Picture a target surface that mixes greasy patches with charged ones: leucines, isoleucines and aromatic rings lie beside glutamates, aspartates and lysines. A binder has to bury oily side chains without stranding charge, and has to meet each charge with its opposite. The surface belongs to a ParB/Sulfiredoxin domain-containing protein from Erysipelotrichaceae, and the binder is a nanobody. Every structure and outcome here is computed, not measured: the verdicts are a model's predictions, based on how it scores the interface.

Target: MINKKVHISKIHFTYVESEALIDSIAKRGVAIAVQVNMHDDYYECVDGNKRLTACKILSLQDKKFEMVPVMIMNDYSKAGSAFWGNTQNKH

Starting nanobody: QVQLQESGGGLVQAGGSLRLSCAASGRPISEYSMGWYRQAPGKERELVATIPPKDIKFYADSVRGRFTIARDNAKNTVYLQMNSLNPEDTAVYYCNALRYHPDDFRVDRYWGQGTQVTVSS

Predicted structure:
């Protein structure tokens, strides 16, 4: 698993609102990284649609919310080229 | 404290057009992300369109190309132009205002009471 910050425009997710998460993220930022699978030119949300939705809403007001902490769940660093094999299978 | 009043709903035939208005009072809308949501019977409320203070408008995929959101800060009003309506657009439409306060990390959200849109086949 790889942790980093990714611009929200690169993440495909389902829009799901939570007022509590909007309030929480406004105050504290994203405490728990959003889980994603990395593809060639985008990230796919596995878990964290509500956090991403909150970040999207807040980013329309303040650009600091555009960079989202993510955990890449399809980490292939130990297996070498496994990342490329996984992207071939997902289409 | 922002009060929102929707208007312009009604009955329209499929393929028709309707324009919704949301008049705001209490505070200027110029610093708010203004949005339209809708709720059909038995379904959850969903985002239709949003227009931020400074940035690009956003639309749900189901309405892209058919609906247009616009704001008029001088009139403190936001609009939703709805074209090529179909029966699945039938819902109560709600206006929403959202403001993030970066100095104290607080979010204010306000909702209107809604206006009914009914699209007959």
């Amino acid at each position: 698993m790889i942790n980093k910050k990714v611009h929200i425009s690169k993440i495909h997710f389902t829009y799901v609102e939570s007022e509590a998460l909007i309030d929480s993220i406004a105050k504290r930022g994203v405490a728990i990284a959003v889980q994603v699978n990395m593809h060639d030119d985008y990230y796919e949300c596995v878990d964290g649609n509500k956090r991403l939705t909150a970040c999207k809403i807040l980013s329309l007001q303040d650009k600091k919310f555009e960079m989202v902490p993510v955990m890449i769940m399809n980490d292939y660093s130990k297996a070498g080229s496994a990342f490329w094999g996984n992207t071939q299978n997902k289409h | 404290q922002v009060q929102l009043q929707e208007s312009g709903g009604g009955l329209v035939q499929a393929g028709g057009s309707l324009r919704l208005s949301c008049a705001a009072s209490g505070r200027p809308i110029s610093e708010y992300s203004m949005g339209w949501y809708r709720q059909a019977p038995g379904k959850e409320r969903e985002l239709v369109a949003t227009i931020p203070p400074k940035d690009i408008k956003f639309y749900a995929d189901s309405v892209r190309g058919r609906f247009t959101i616009a704001r008029d800060n001088a009139k403190n009003t936001v609009y939703l132009q709805m074209n090529s309506l179909n029966p699945e657009d039938t819902a109560v439409y709600y206006c929403n205002a959202l403001r993030y306060h970066p100095d104290d990390f607080r979010v204010d959200r306000y909702w209107g009471q809604g206006t009914q849109v009914t699209v007959s086949s």

The site on the target includes Y15, E17, E19, I22, D23, A26, K27, K56, I57, L58, L60, Q61, D62 and F65. On the starting binder, Y100 in CDR3 reaches A26, L58, D62, K64 and F65, R109 pairs with E17 and E19, and CDR2 leans on L60. This is our first parent, and a mutant replaces it only if it is predicted to do better.

Problem: Take the mutant with two swaps, Y32→F in CDR1 and Y100→V in CDR3. Is it predicted to be an improvement on the parent?

Solution: No, a step backward is predicted, so the parent stays. Binder Y32 only grazes Q61, while Y100 packs among A26, L58, D62, K64 and F65 and hydrogen-bonds there too. The model cannot settle on a placement for the mutant, so its new contacts can't be read. Valine is smaller than tyrosine and has no ring, which probably matters, though the swaps are not separated.

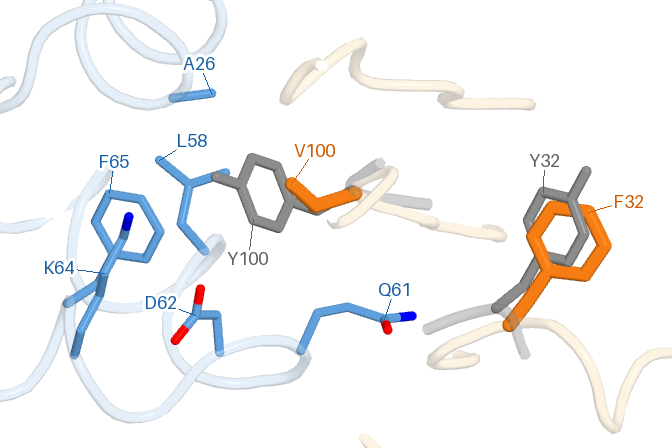
Close-up of Y32→F and Y100→V, with the old side chains gray, the new ones orange, and target residues A26, L58, Q61, D62, K64 and F65 blue. Only one of the repeated predictions is pictured each time, with dashes for its possible hydrogen bonds; the text counts only contacts that most of the models share.

Problem: Now a single swap in CDR3, F105→K. Does it weaken or strengthen the predicted association with the target?

Solution: It strengthens it, by prediction, and K105 is carried forward. Both the old phenylalanine and the new lysine pack on the target's K27, so the local contact doesn't explain the gain. The other changes are in the binder's framework: E44 now packs on V16 and pairs with the target's K50, opposite charges that plausibly help, and R45 gains a backbone-to-backbone hydrogen bond with E17.

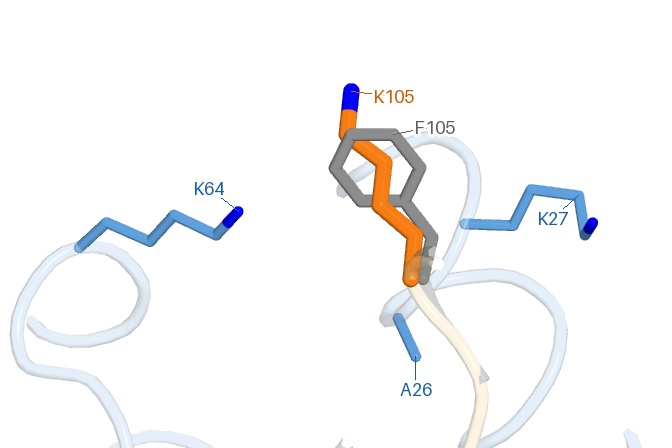
Close-up of F105→K, with target residues A26, K27 and K64.

Problem: Two CDR2 swaps come together, P52→L and F58→Y. Rank the mutant against the parent: which is predicted to bind more strongly?

Solution: The mutant, by a large predicted margin, and it becomes the parent. L52 packs on L60 as P52 did, one oily side chain against another. Y58 keeps its contact with Y15 but gives up K56. Elsewhere Y37 hydrogen-bonds to E17, T50 packs on Y15 and P53 packs on L60, while S33 loses Q61 and E44 loses both V16 and K50. Which swap earns the gain is not settled.

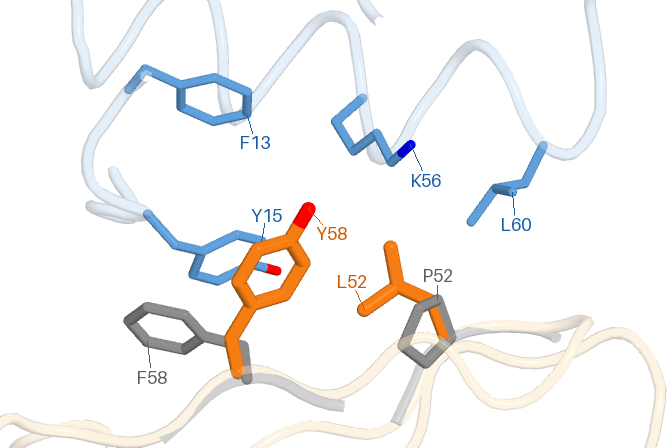
Close-up of P52→L and F58→Y, the old binder laid onto the new pose, with target residues F13, Y15, K56 and L60.

Problem: Consider S33→Q in CDR1 with T50→H in CDR2. What is the predicted consequence for binding?

Solution: Decline; the parent stands. Yet the new side chains look busy. Q33 packs on I57 and L60 and hydrogen-bonds to the backbone of I57, where S33 merely brushes L60. H50 hydrogen-bonds to Y15 and E17, where T50 packs on Y15. In exchange, Y37 no longer packs on E17, nor I56 on K56. Those losses may be the cost, but the contacts don't prove it.

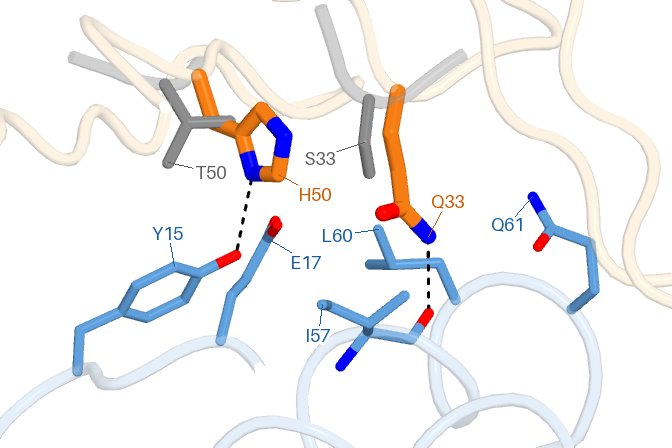
Close-up of S33→Q and T50→H, with target residues Y15, E17, I57, L60 and Q61.

Problem: In CDR3, swap R99→S and P102→K together. Is this mutant predicted to be a stronger binder than the parent?

Solution: No, weaker, and neither swap is kept. R99 packs on the target's Q61, and S99 has no lasting contact. P102 packs on Q61 and D62, and K102 holds only D62. The backbone hydrogen bond from Y100 to Q61 disappears as well. Serine is much shorter than arginine, which likely accounts for the lost contact at 99, but the two swaps share the blame.

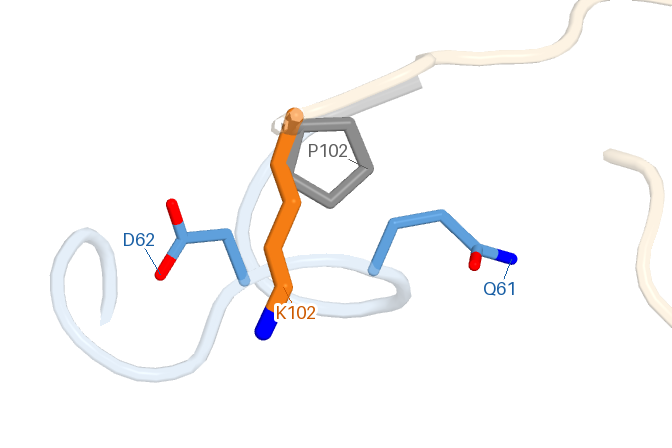
Close-up of P102→K, with target residues Q61 and D62.

Problem: Two more CDR3 swaps, D104→T and D108→S, remove two negative charges. Do they hurt predicted binding?

Solution: No, binding is predicted to be essentially unchanged, and the parent remains. D104 only skims K27 and T104 lets go of it, while position 108 has no lasting target contact before or after. Side chains with so little to hold probably have little to lose.

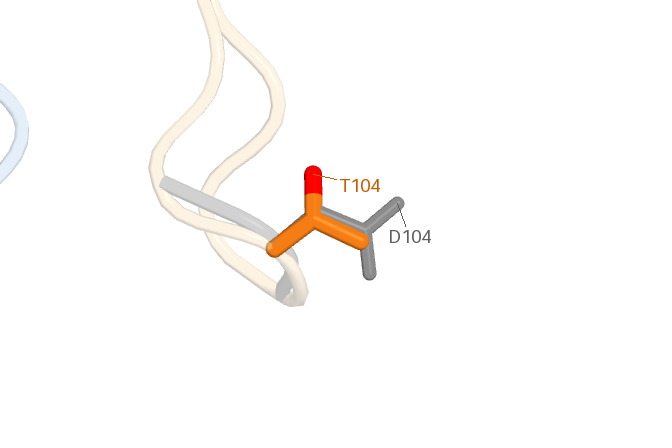
Close-up of D104→T, where no target residue is close enough to be drawn.

Problem: Try I56→R in CDR2 with R109→K in CDR3. Is the mutant predicted to improve on the parent?

Solution: No, it is predicted to be a large step backward, and the parent holds. I56 packs on K56 of the target, and R56 sets one positive charge near another, a likely source of repulsion. K109 still packs on E19 and pairs with E19 and D23, but loses the hydrogen bond R109 makes to the backbone of E19. L52 gains K56 and Y37 stops packing on E17. The swaps are not separated.

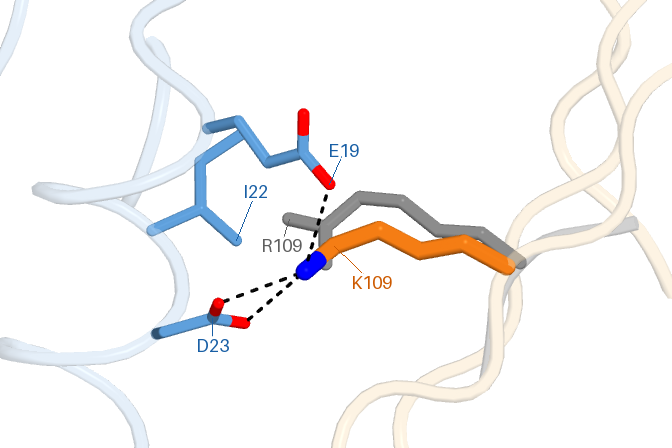
Close-up of R109→K, with target residues E19, I22 and D23.

Problem: Return to D104→T in CDR3, this time alone. Does it weaken or strengthen the predicted association?

Solution: It does neither, by prediction, and the parent keeps D104. The aspartate's slight touch on K27 goes and nothing replaces it. That contact, though between opposite charges, seems too faint to count.

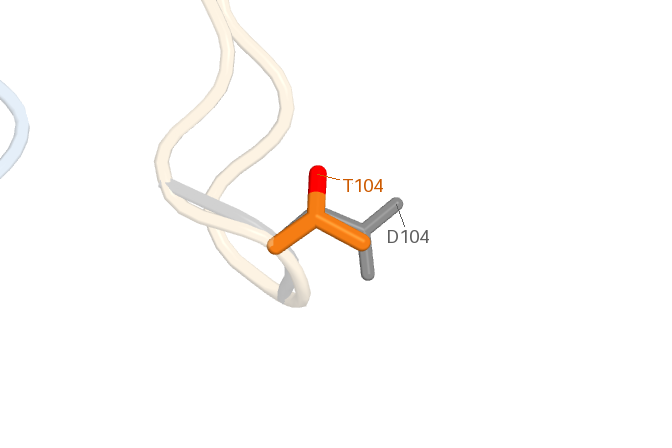
Close-up of D104→T on its own, where no target residue is close enough to be drawn.

Problem: Two CDR2 positions gain rings, T50→F and I56→Y. Which is predicted to bind more strongly, mutant or parent?

Solution: The parent, by a wide predicted margin, so it stays. On paper little is lost: position 50 still packs on Y15, position 56 still packs on K56, and R45 even gains a salt bridge with E19. The contacts don't explain the result. Both new side chains are bulkier, which may be the trouble.

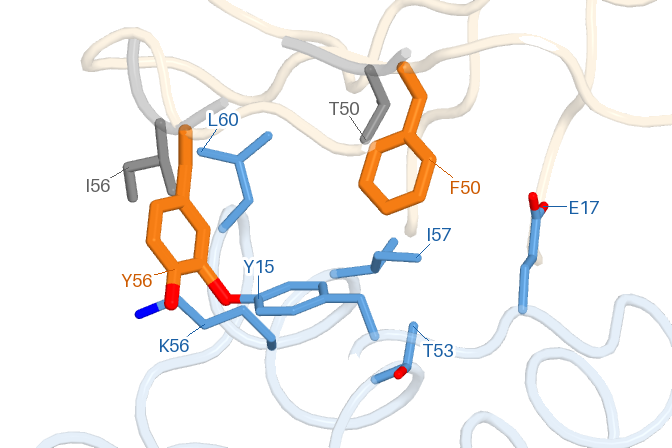
Close-up of T50→F and I56→Y, with target residues Y15, E17, T53, K56, I57 and L60.

Problem: In CDR3, swap Y100→L and D104→Q. Describe the predicted binding consequence.

Solution: Decline, and a steep one; the parent continues. Y100 packs on A26, L58, Q61, D62 and F65, its side chain hydrogen-bonds to the backbone of A26, and its own backbone does the same with Q61. With the swaps, the model finds no placement it trusts. Leucine is oily but has no aromatic ring, and that is a likely weakness, though D104→Q comes along with it.

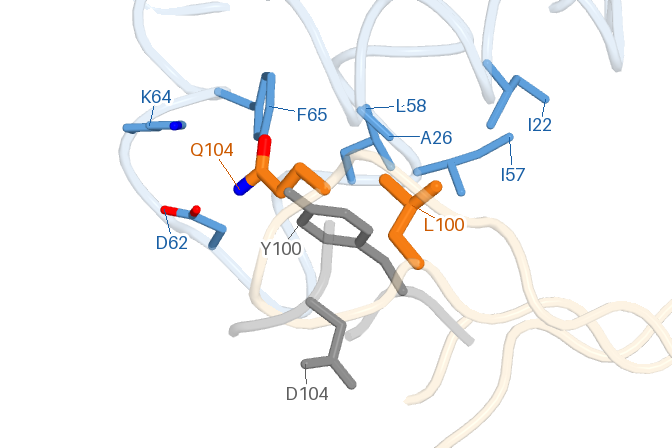
Close-up of Y100→L and D104→Q, the mutant laid onto the earlier design's pose, with target residues I22, A26, I57, L58, D62, K64 and F65.

Problem: Next, Y100→H and R109→D, both in CDR3. Is this mutant predicted to be the stronger binder?

Solution: No, far weaker, and the parent is retained. R109 packs on E19, hydrogen-bonds to its backbone and forms a salt bridge with D23. D109 would bring a negative charge to these acidic residues, so repulsion is a fair inference. H100 is also more polar than tyrosine. The mutant's placement is again uncertain, so the damage can't be divided between the two.

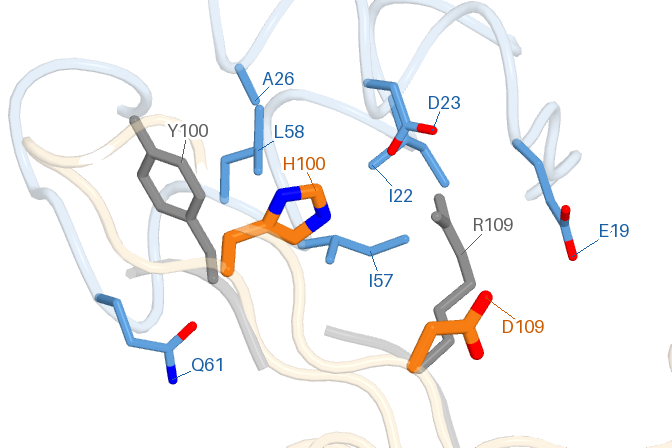
Close-up of Y100→H and R109→D, the mutant laid onto the earlier design's pose, with target residues E19, I22, D23, A26, I57, L58 and Q61.

Problem: Combine Y58→L in CDR2 with R109→G in CDR3. Does the mutant hurt predicted binding?

Solution: Yes, it hurts it badly, and the parent survives. The whole binder sits differently: L58 packs on A26 and F65, whereas Y58 packs on Y15. G109 has no lasting target contact, so the links to E19 and D23 are gone. Glycine has no side chain to carry a charge, a probable part of the loss, but the changed pose blurs the roles.

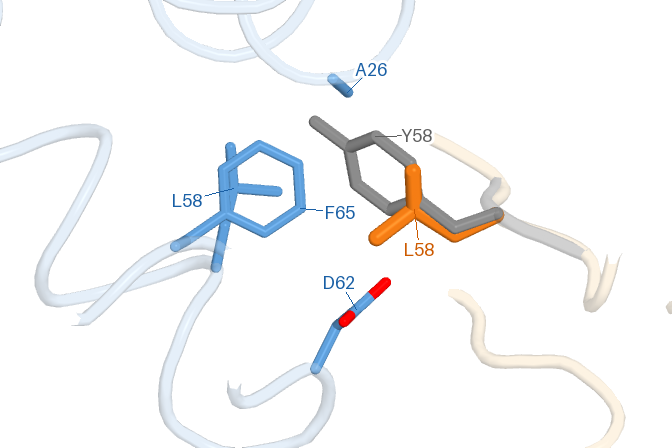
Close-up of Y58→L, the old binder laid onto the new pose, with target residues A26, L58, D62 and F65.

Problem: Stay in CDR3 with R99→F and K105→R. Is an improvement on the parent predicted?

Solution: No, the two are predicted to be roughly equal, and the parent goes on unchanged. F99 packs on Q61 just as R99 does. R105 packs on K27 as K105 does, and its side chain hydrogen-bonds to the K27 backbone, where K105 uses its own backbone. Y37 loses its packing on E17. Lysine and arginine share a positive charge, which may be why the swap at 105 is tolerated.

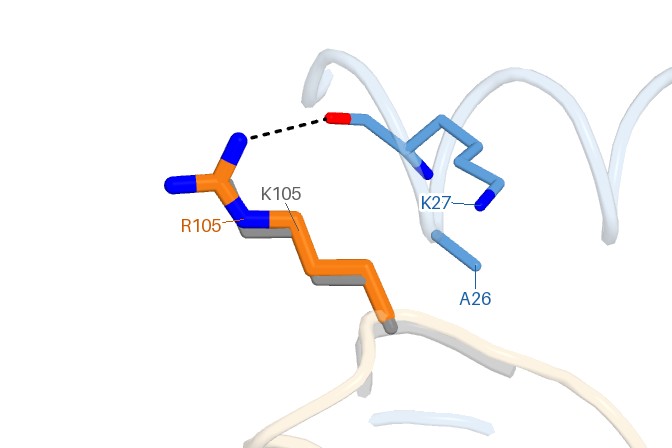
Close-up of K105→R, with target residues A26 and K27.

Problem: Four swaps at once: E31→S in CDR1, P53→S and I56→L in CDR2, and P102→Q in CDR3. Is the association predicted to weaken or strengthen?

Solution: It weakens greatly, by prediction, and none of the four is kept. S31 keeps the backbone hydrogen bond to Q61. S53 loses the packing on L60 that P53 has, L56 hardly reaches K56, and Q102 keeps D62 but not Q61. K105 also ends up near K64, a like charge. Serine is smaller and more polar than proline, a poor match for L60, yet no single swap can be blamed.

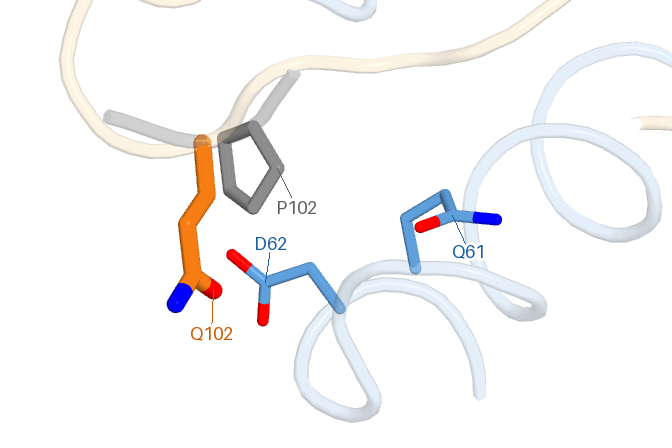
Close-up of P102→Q, with target residues Q61 and D62.

Problem: Another four: L52→R and I56→T in CDR2, Y100→A and D104→N in CDR3. Rank the mutant against the parent.

Solution: The parent is predicted to bind far more strongly, and it remains. It has L52 on L60, I56 on K56, and Y100 among A26, L58, Q61, D62 and F65. The mutant has no reliable placement, so its contacts go unread. Alanine is tiny beside tyrosine, likely too small to fill that space, but three other swaps accompany it.

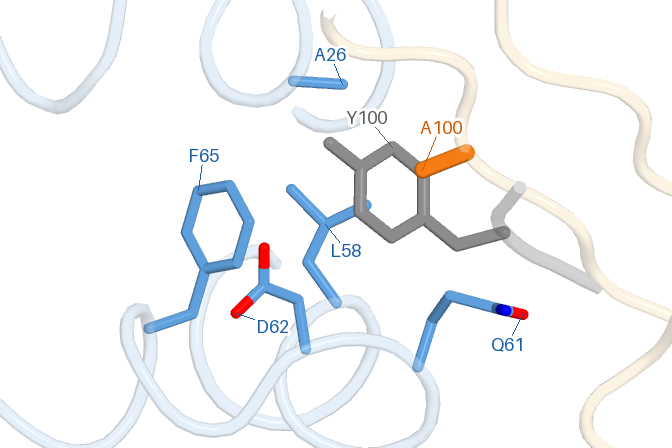
Close-up of Y100→A, with target residues A26, L58, Q61, D62 and F65.

Problem: One CDR3 swap, R106→D, reverses a charge. What happens to predicted binding?

Solution: Decline, so R106 stays in the parent. The arginine has no lasting target contact, whereas D106 forms a salt bridge with K27. A new pairing of opposite charges comes with a weaker prediction, and the contacts don't say why. A gained contact is not always a gain.

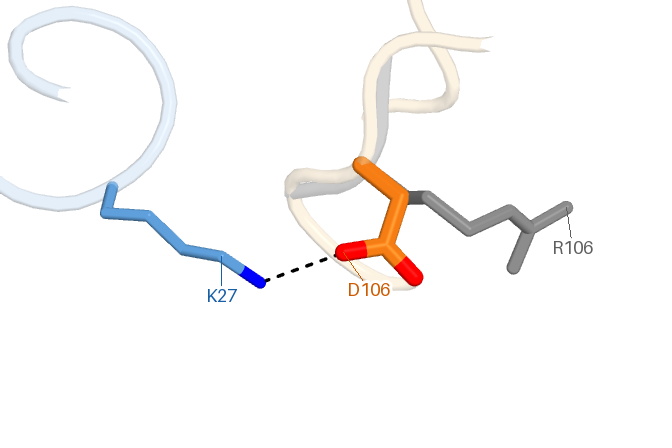
Close-up of R106→D, with target residue K27.

Problem: Four swaps together: I29→V and S33→N in CDR1, P53→L in CDR2 and D103→A in CDR3. Is the mutant predicted to be stronger than the parent?

Solution: Yes, stronger, and all four swaps pass into a new parent. L53 packs on L60, as P53 does, and adds Q61; its larger oily side chain plausibly helps. N33 touches I57, L60 and Q61 only lightly, and positions 29 and 103 have no lasting contact. R45 gains a salt bridge with E19, L52 gains I57 and I56 gains L60. R99 loses Q61, and Y100 loses its hydrogen bond to the A26 backbone. The credit stays shared.

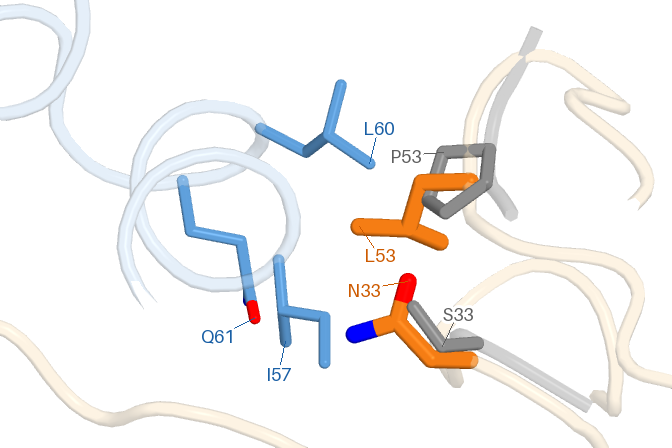
Close-up of S33→N and P53→L, with target residues I57, L60 and Q61.

Problem: Against this parent, swap I56→S in CDR2 and R109→K in CDR3. Does the mutant hurt predicted binding?

Solution: Yes, it does, and the parent stays. I56 packs on K56 and L60, while S56, small and polar, has no lasting contact, a likely cost. K109 keeps its packing on E19 and its salt bridges with E19 and D23, without the hydrogen bond to the E19 backbone. R45 loses E19, L53 loses Q61, and L52 trades I57 for K56. Again the two swaps are not separated.

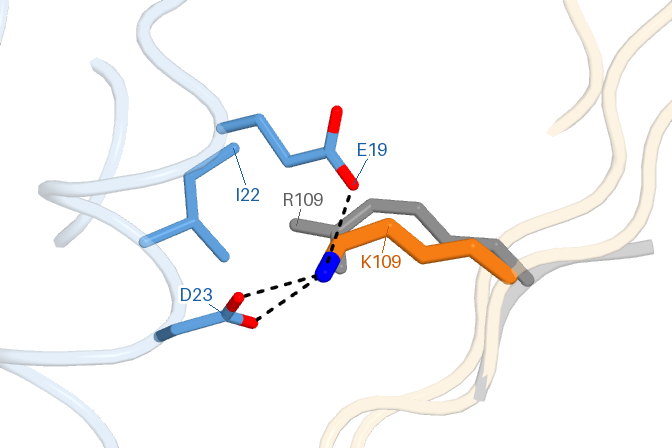
Close-up of R109→K, with target residues E19, I22 and D23.

Problem: Finally in CDR3, Y100→F with D108→S. Is it predicted to improve on the parent?

Solution: No, the two are predicted to be roughly equal, and the parent is not replaced. F100 keeps every contact of Y100: packing on A26, L58, Q61, D62 and F65, and the backbone hydrogen bond to Q61. Position 108 touches nothing lasting either way. R99 regains Q61 and I56 loses L60. The ring seems to matter more here than the hydroxyl.

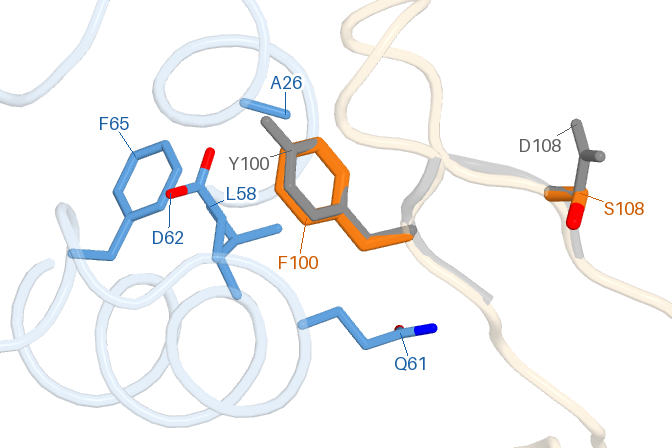
Close-up of Y100→F and D108→S, with target residues A26, L58, Q61, D62 and F65.

The overall best is therefore the parent that carries V29, N33, L52, L53, Y58, A103 and K105, predicted to bind far more strongly than the starting nanobody.

Final nanobody: QVQLQESGGGLVQAGGSLRLSCAASGRPVSEYNMGWYRQAPGKERELVATILLKDIKYYADSVRGRFTIARDNAKNTVYLQMNSLNPEDTAVYYCNALRYHPADKRVDRYWGQGTQVTVSS

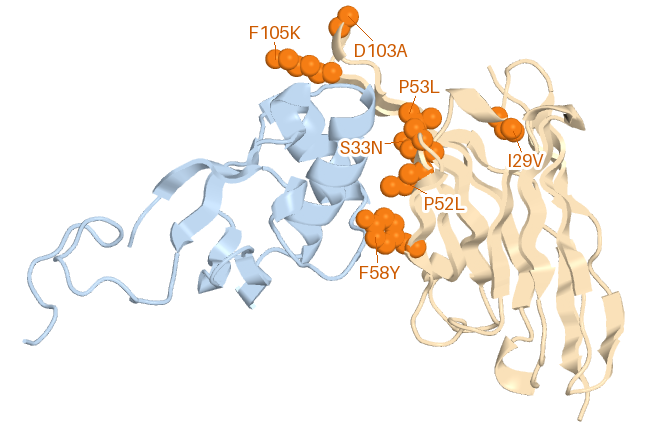
The whole final complex, target pale blue and binder pale orange, with the side chains that differ from the start shown as orange spheres.

So what does this target want from a binder? At position 100, the predictions favor a flat aromatic side chain among A26, L58, Q61, D62 and F65. Phenylalanine does about as well as tyrosine, while valine, leucine, histidine and alanine all appear in weaker mutants, though never alone.

In CDR2, they favor oily side chains at 52, 53 and 56, facing I57, L60 and the K56 side chain. Leucine at 52 and at 53 arrives in improved mutants, each time with company. Isoleucine at 56 outlasts arginine, tyrosine, leucine, threonine and serine, again never tested alone; a positive charge beside K56 looks especially unwise. Near Y15, threonine at 50 and tyrosine at 58 are the safer choices, since every mutant that replaces them falls behind.

At 109, arginine answers the acidic E19 and D23. Lysine keeps the salt bridges but appears only in weaker mutants, always beside a change at 56, and aspartate and glycine fare no better in theirs. At 105, lysine by itself improves on phenylalanine, and arginine looks tolerable. Proline at 102 is worth keeping, as both mutants that lose it decline.

Avoid aspartate at 106, the clearest single warning here, even though it finds a partner in K27. Position 104 accepts threonine with no predicted change, so effort is better spent elsewhere. Above all, don't simply count contacts: some mutants gain them and are still predicted to bind less well.